Biochemist: The target is a DUF302 domain-containing protein from Halomonas sp., with this sequence: MSWLLEALREAVEAEGMFIVTEAGPTEAAANRGVVIPGNRVIGVFRNDYAVEILRLSVPAMVEAPIRFYVTENEDGSATPSWKTPSHVLAPYLEEGGDALAEIGHELDAVFDAIAHRAVERID

The starting nanobody, numbered sequentially along its chain, is: DVQLQASGGGSVQAGGSLRLSCVASQNLDIFHIVGWYRQVPGSQRERVALIISDHPTYAGSVEGRFTISRDNAKNSIYLQMNNLKPEDSAVYYCRALDKNGYWGQGTQVTVSS

Predicted starting complex, target first:
């Protein structure tokens, strides 16, 4: 679990992005005596993408940072998952138009590359 | 509306180079996103390279071989294509984006082995 998170952090940096938020219930639950599998939400951000999204749709900025989700499987392995940036930004396309759609597709490729790099490192 | 005129396509042998140009009829500065796409008959247009807020991005298949640039003083977008492969053969379209997207008419690139 923890070394998938480290692999994901390194992959985010290798793809030119930044982790700006992290949250999850697992450690807090353990501190009060409740054991649950690993569970972590990782917010990924880059200022130049954010400024372009903001220019196209101020409301769309509420979706930043777009997030990876990391869950621990029963066998002790971990799985990254995410909503594609294009799906996350879809509600704002009437306002943001073709440029916002294109940013979503570029970020889809970036998120996919991050995930593949992180998984390859574990294996 | 904005007109985009693409040129610089042609035939070249594998390993060769071409430089594509795209000239905008209006001030290119207003477009925060510019790029090149390509299309093989029977397929959808695929993204080749974009500049987003001065940051160039590339499709994995062309990274390290192609370079996108823009020259706002000349209202032009460029694609330098090096080490060309037969699979790069396509019609190449430039694009300029704000809330609306505008396309060039396309320029054919043919790479022979």

Structural biologist: Every structure and outcome here is computed, so each verdict reflects a prediction and not a measurement.

Biochemist: What does T57H, in the binder's CDR2, do to the starting design?

Structural biologist: Predicted affinity falls sharply. The binder's Thr57 hydrogen-bonds to Glu106 on a target helix, and with histidine there the complex has no reliable model. The larger ring may not fit where a short hydroxyl side chain does. The starting design remains the baseline.

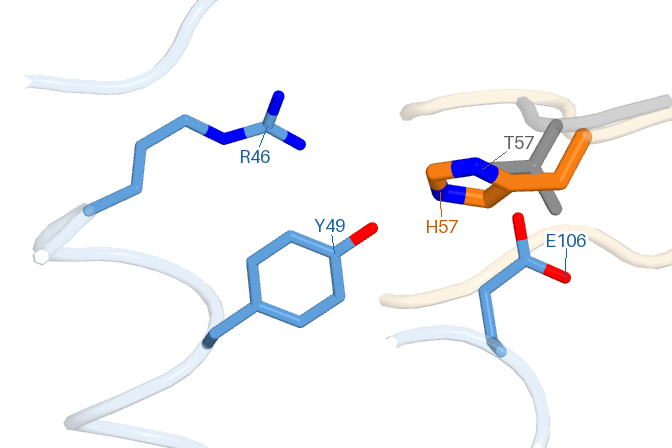
T57H near target Arg46, Tyr49 and Glu106, with the old side chain gray, the new one orange and target residues blue. In every panel, a dashed line is a polar contact in that particular model; the description keeps to bonds found in a majority of the models.

Biochemist: What about R95V with D98R, both in CDR3?

Structural biologist: This variant is expected to be a much weaker binder and is dropped. In the baseline, binder Arg95 forms salt bridges with target Asp98 and Glu102, while the binder's own Asp98 makes a backbone hydrogen bond with target Ala99. Valine cannot pair with acids, but the variant's placement is uncertain and neither mutation can be singled out.

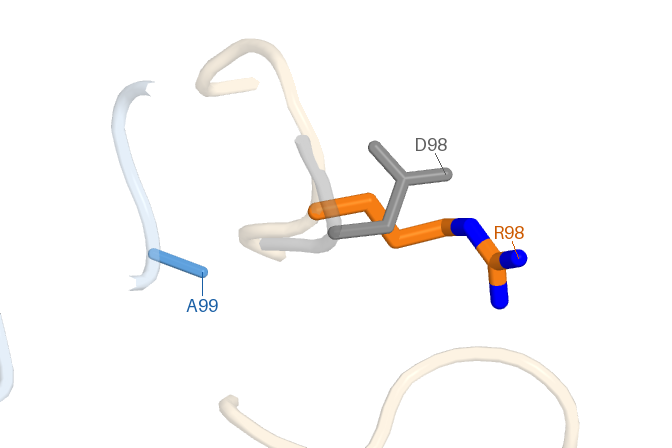
D98R near target Ala99, with the variant laid onto the baseline's pose.

Biochemist: And K99L, in the same loop?

Structural biologist: It is predicted to weaken binding, so lysine stays. Binder Lys99 rests against target Leu56 and hydrogen-bonds, backbone to backbone, with target Asp98. Leucine gives up both and touches target Gly96 instead, while packing against target Glu52 and Glu106 thins elsewhere. Lysine's long, flexible chain may seat the loop better than a branched one.

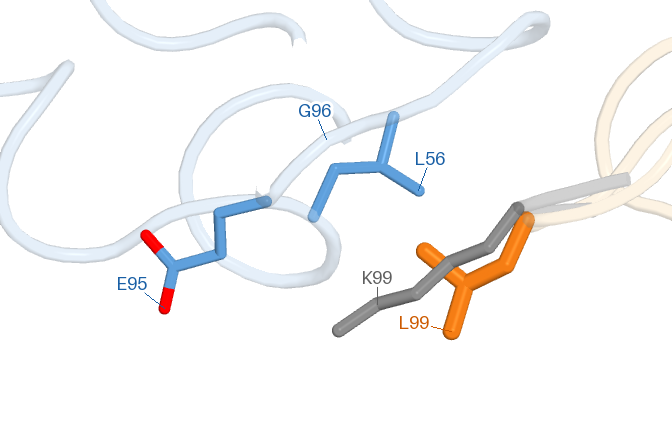
K99L near target Leu56, Glu95 and Gly96.

Biochemist: How does CDR1 respond to I30D with H32S?

Structural biologist: Predicted affinity rises, and this variant becomes the baseline. Binder position 30 makes no lasting contact before or after. Ser32 keeps the hydrogen bond that His32 makes to target Glu52, without the ring's packing on Glu52 and Arg55. Binder Ile33 shifts from target Ile103 to Glu102, and binder Arg95 loses its salt bridge to Glu102. A compact hydrogen-bond donor may fit more easily, but either mutation could be responsible.

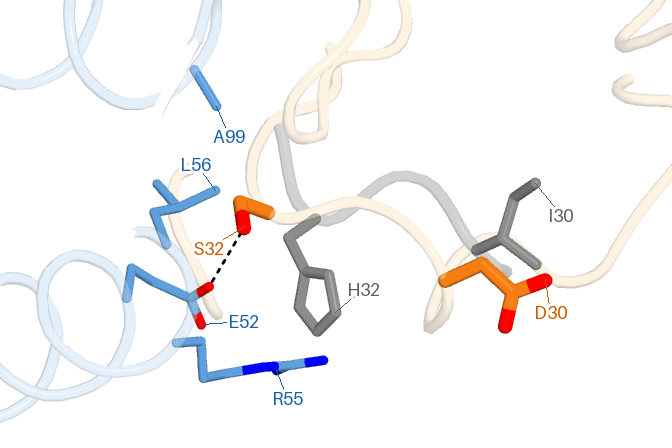
H32S and I30D, with target Glu52, Arg55, Leu56 and Ala99.

Biochemist: Suppose that serine becomes tyrosine, S32Y?

Structural biologist: Expect a far weaker binder, so Ser32 stays. No dependable pose emerges. Tyrosine also has a hydroxyl, but at the end of a large ring, probably too far out to reproduce serine's hydrogen bond with target Glu52.

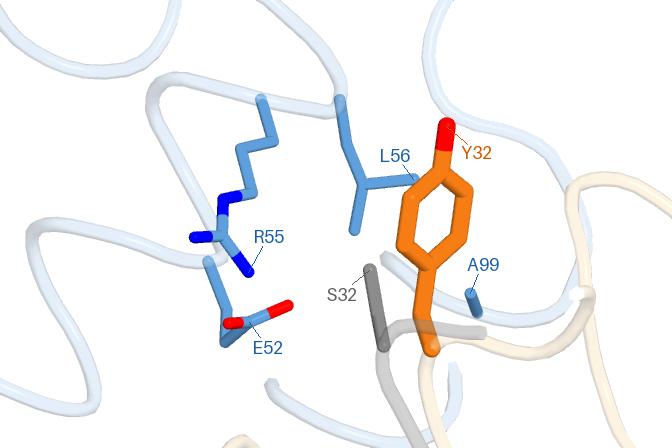
S32Y near target Glu52, Arg55, Leu56 and Ala99.

Biochemist: What happens with S32K plus S53N in CDR2?

Structural biologist: The pair is predicted to weaken binding greatly, and the baseline stands. Both binder serines meet target Glu52, Ser32 through a hydrogen bond and Ser53 through packing. With both enlarged, the nanobody cannot be placed with confidence. Crowding is plausible, though either mutation might cause it.

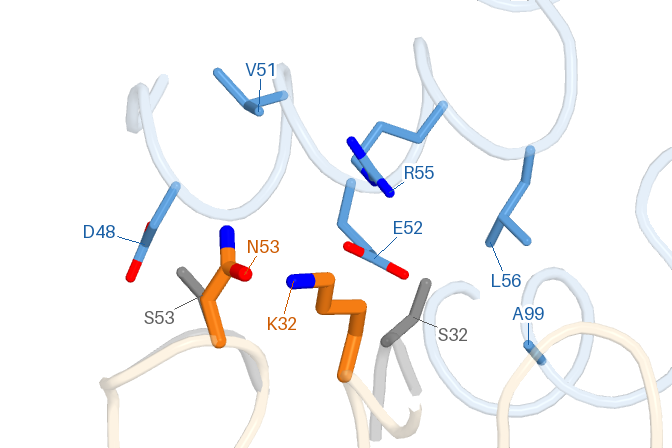
S32K and S53N near target Asp48, Glu52, Arg55 and Leu56.

Biochemist: Then S53R, on its own?

Structural biologist: Predicted affinity falls, so it is not kept. Arginine retains serine's packing on target Glu52 and adds a salt bridge to it, but also brings its positive charge close to target Arg55. Binder Ile52 loses contact with target Tyr49 too. Repulsion and bulk seem to outweigh the new ion pair.

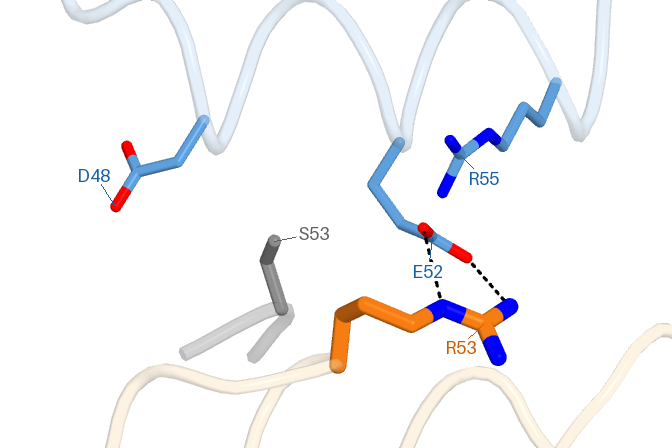
S53R near target Asp48, Glu52 and Arg55.

Biochemist: What does L97F do in CDR3?

Structural biologist: Predicted affinity is about the same, and the baseline keeps leucine. Binder Leu97 lies against target Ala99 and Glu102, and phenylalanine extends that to target Asp98. Binder Ile33 moves back toward target Ile103, while the backbone bond to target Ala99 and the packing on target Leu56 disappear. Gains and losses apparently cancel.

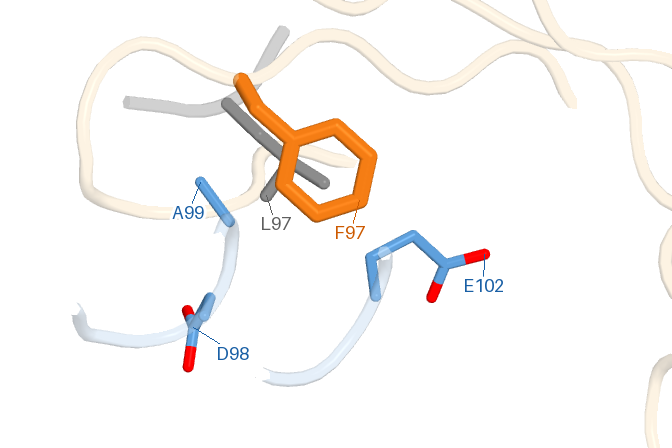
L97F near target Asp98, Ala99 and Glu102.

Biochemist: How about an acid in CDR2, S53D?

Structural biologist: That is predicted to weaken binding severely and is discarded. Aspartate still lies against target Glu52, as serine does, but now negative charge faces negative charge. Taken with the arginine result, this suggests that binder position 53, near target charges of both signs, suits a small neutral residue.

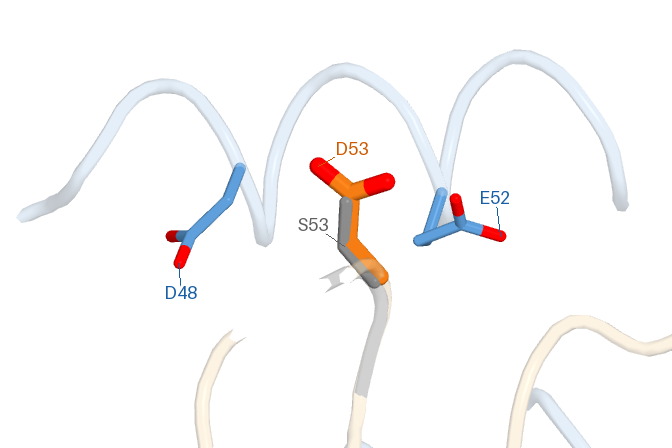
S53D near target Asp48 and Glu52.

Biochemist: And D98Y in the binder's CDR3?

Structural biologist: Predicted affinity holds roughly steady, so the baseline is unchanged. Tyrosine keeps aspartate's backbone bond with target Ala99, packs on target Leu56 and hydrogen-bonds to the backbone of target Arg55. Binder Asp29 also gains a backbone hydrogen bond to Arg55. These additions bring no clear benefit, so a busier interface need not be a better one.

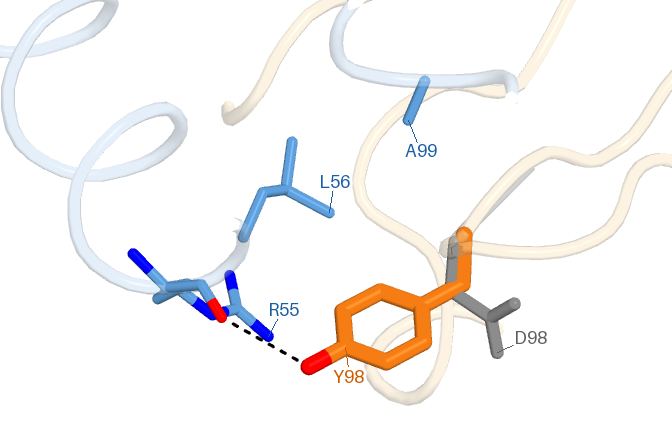
D98Y near target Arg55, Leu56 and Ala99.

Biochemist: What about D98E at the same position?

Structural biologist: This one is expected to be a weaker binder, and aspartate stays. The backbone bond to target Ala99 survives and binder Asp29 again reaches target Arg55, but binder Lys99 comes away from target Leu56. Length alone cannot be the cause, since tyrosine is tolerated, and the contacts do not fully explain the result.

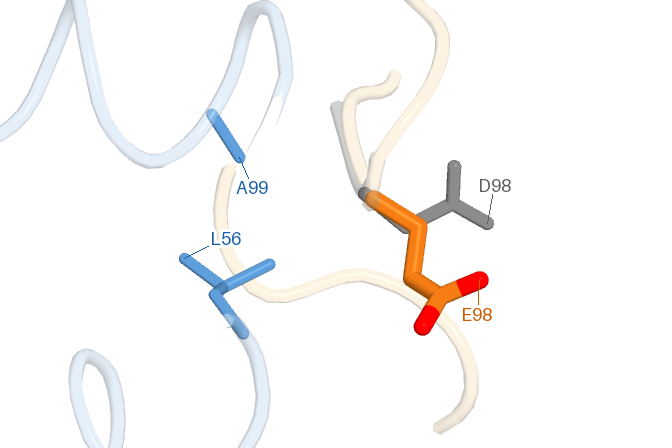
D98E near target Leu56 and Ala99.

Biochemist: What comes of S32T with I52F, across CDR1 and CDR2?

Structural biologist: Predicted affinity falls steeply, and neither is retained. In the baseline, binder Ser32 bonds to target Glu52, and binder Ile52 sits against target Tyr49 and Glu106. The variant yields no trustworthy arrangement. Both mutations add bulk and could crowd the target's helices, but their effects cannot be separated.

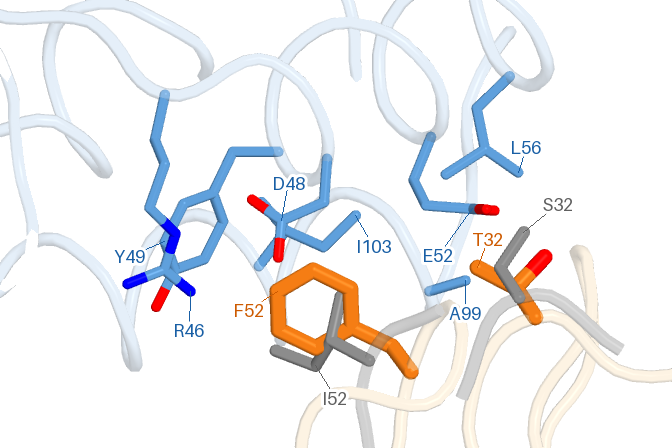
I52F and S32T near target Tyr49, Glu52, Leu56 and Ile103.

Biochemist: And L97Y with N100F in CDR3?

Structural biologist: Together they are predicted to weaken binding substantially, so the baseline holds. Tyr97 adds target Asp98 to leucine's contacts with Ala99 and Glu102, while binder position 100 only grazes target Asp98 either way. The backbone bond to target Ala99 is lost, but that also happens with the neutral L97F. The contacts leave open whether the added hydroxyl or Phe100 is to blame.

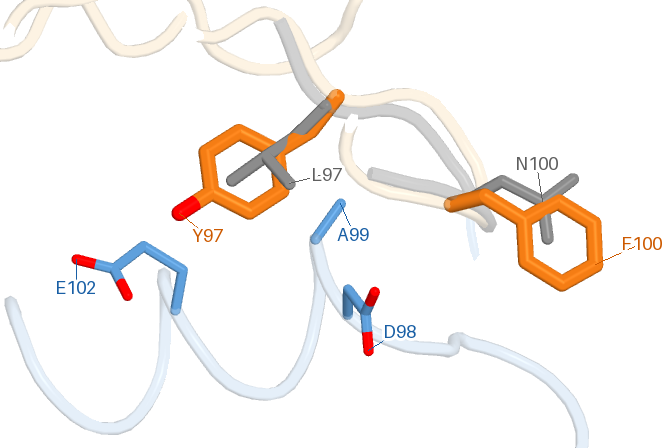
L97Y and N100F near target Asp98, Ala99 and Glu102.

Biochemist: How does I33F in CDR1 fare with R95L in CDR3?

Structural biologist: A much weaker binder is expected, with no convincing pose, and the pair is set aside. Binder Ile33 packs on target Ala99 and Glu102, where a ring may be too large. Binder Arg95 only brushes target Asp98 and Glu102 in this baseline, though its charge may still complement them. Both variants that replace it fare badly, but each carries another mutation.

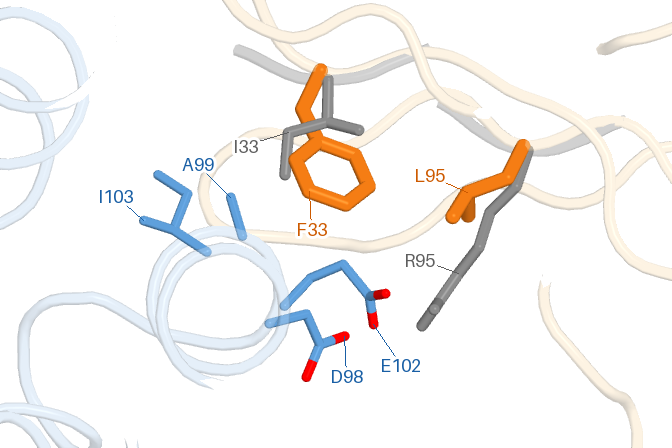
I33F and R95L near target Asp98, Ala99, Glu102 and Ile103, with the variant laid onto the baseline's pose.

Biochemist: What does H55Y do in CDR2?

Structural biologist: It is predicted to strengthen binding and joins the baseline. Binder His55 hydrogen-bonds to Arg46, in a target loop, and packs on Arg46 and Tyr49. Tyrosine gives up the hydrogen bond but spreads across target Arg46, Asp48 and Tyr49. Elsewhere, binder Ser53 reaches target Asp48, binder Asp29 bonds to target Arg55, and binder Arg95 regains its salt bridge with target Glu102. The broader ring probably seats this edge of the interface better.

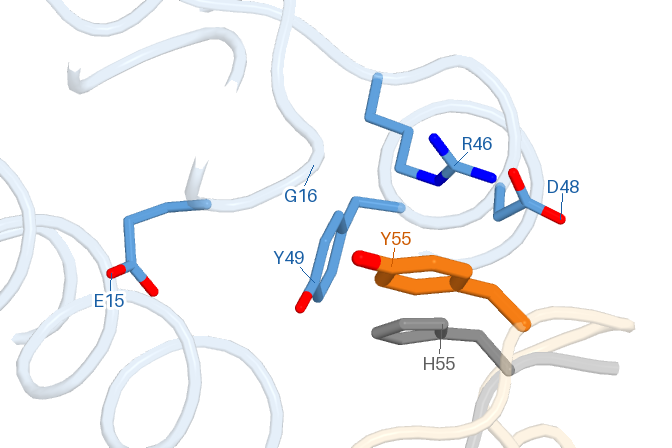
H55Y near target Arg46, Asp48 and Tyr49.

Biochemist: And I52M, nearby in the binder?

Structural biologist: Predicted affinity falls markedly, so isoleucine stays. Methionine keeps target Tyr49, leaves Glu106 and reaches Asp48, Glu52 and Ile103. Meanwhile, binder Asp29, Ser32 and Ser53 lose contacts with target Arg55, Glu52 and Asp48, respectively. The longer chain may unsettle neighbors that the compact, branched isoleucine leaves in place.

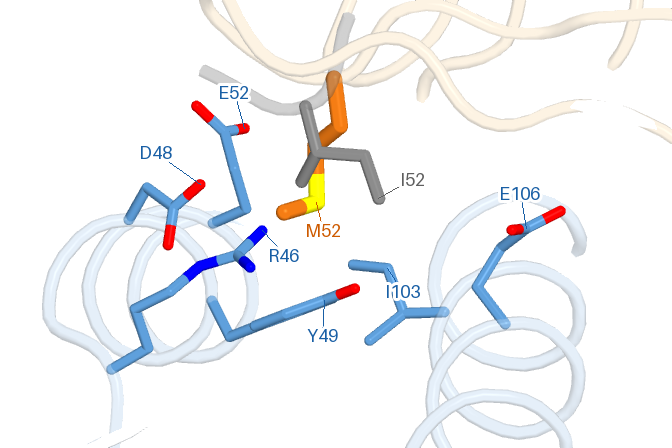
I52M near target Asp48, Tyr49, Glu52, Ile103 and Glu106.

Biochemist: What about S32H, restoring the original histidine, with T57S?

Structural biologist: The combination is expected to be a far weaker binder and is not adopted. His32 still bonds to target Glu52, but its packing moves to target Arg55, Leu56 and Ala99. Ser57 keeps the hydrogen bond to target Glu106 without threonine's packing. Binder Ser53 loses its hydrogen bond to Glu52 and its contact with target Asp48. The added ring, the missing methyl group or both could matter.

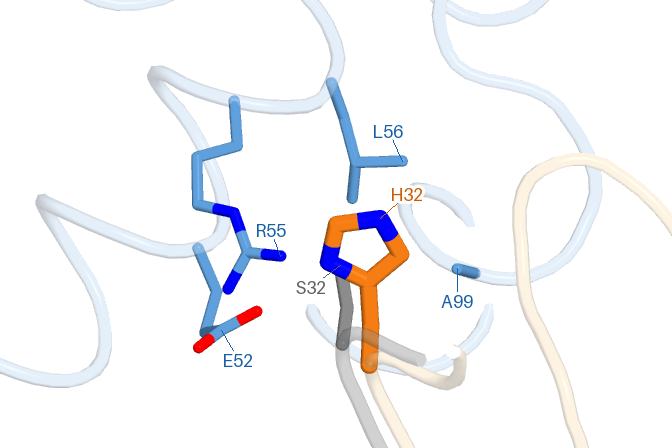
S32H near target Glu52, Arg55, Leu56 and Ala99.

Biochemist: And Y55E in CDR2?

Structural biologist: Predicted affinity falls a long way, so tyrosine remains. Glutamate loses the ring's packing on target Arg46, Asp48 and Tyr49 and puts a negative charge beside Asp48. The salt bridge from binder Arg95 to target Glu102 goes as well. Lost surface and repulsion probably both contribute.

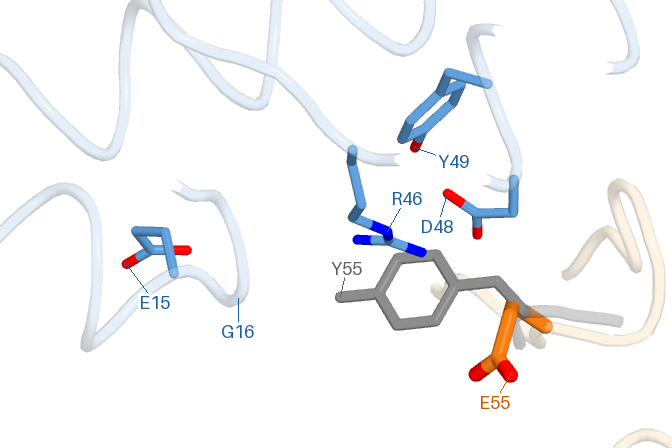
Y55E near target Arg46, Asp48 and Tyr49.

Biochemist: Which design comes out best overall?

Structural biologist: The one carrying I30D, H32S and H55Y. It is expected to be a much stronger binder than the start, although its modelled interface is only moderately confident. Its sequence is: DVQLQASGGGSVQAGGSLRLSCVASQNLDDFSIVGWYRQVPGSQRERVALIISDYPTYAGSVEGRFTISRDNAKNSIYLQMNNLKPEDSAVYYCRALDKNGYWGQGTQVTVSS

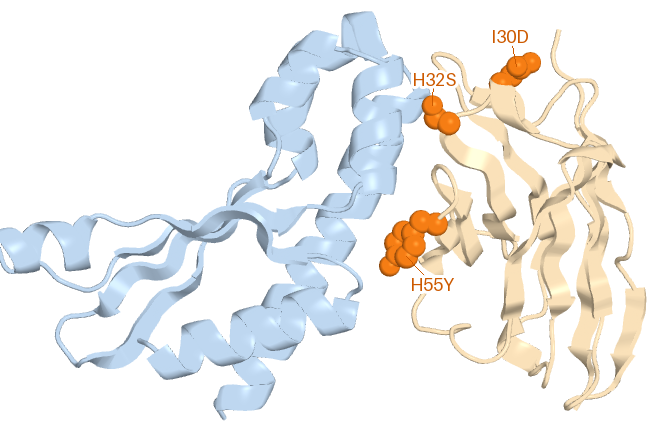
The whole final complex, with the target pale blue, the binder pale orange and side chains that differ from the start as orange spheres.

Biochemist: So what does this target want from a binder?

Structural biologist: It offers a largely acidic, helical surface. Around target Glu52, the predictions favor small neutral hydroxyl side chains, the binder's Ser32 and Ser53. They favor tyrosine at binder position 55, over target Arg46, Asp48 and Tyr49, with compact Ile52 nearby and Thr57 bonding to target Glu106.

Binder Ile33 and Leu97 provide hydrophobic packing on target Ala99 and Glu102, with phenylalanine tolerated at 97. Binder Arg95 pairs with Glu102, and CDR3 adds backbone bonds to target Asp98 and Ala99, with lysine preferred to leucine at binder position 99. In the framework, Tyr37 bonds to target Glu102 and Arg47 pairs with target Glu106, though neither is varied here.

The predictions argue against bulk at binder positions 32 and 57, methionine at 52, either charge at 53, and glutamate at 55 or 98. Extra contacts, even a salt bridge, seem worthwhile only when they suit the surrounding charges and leave neighboring interactions intact.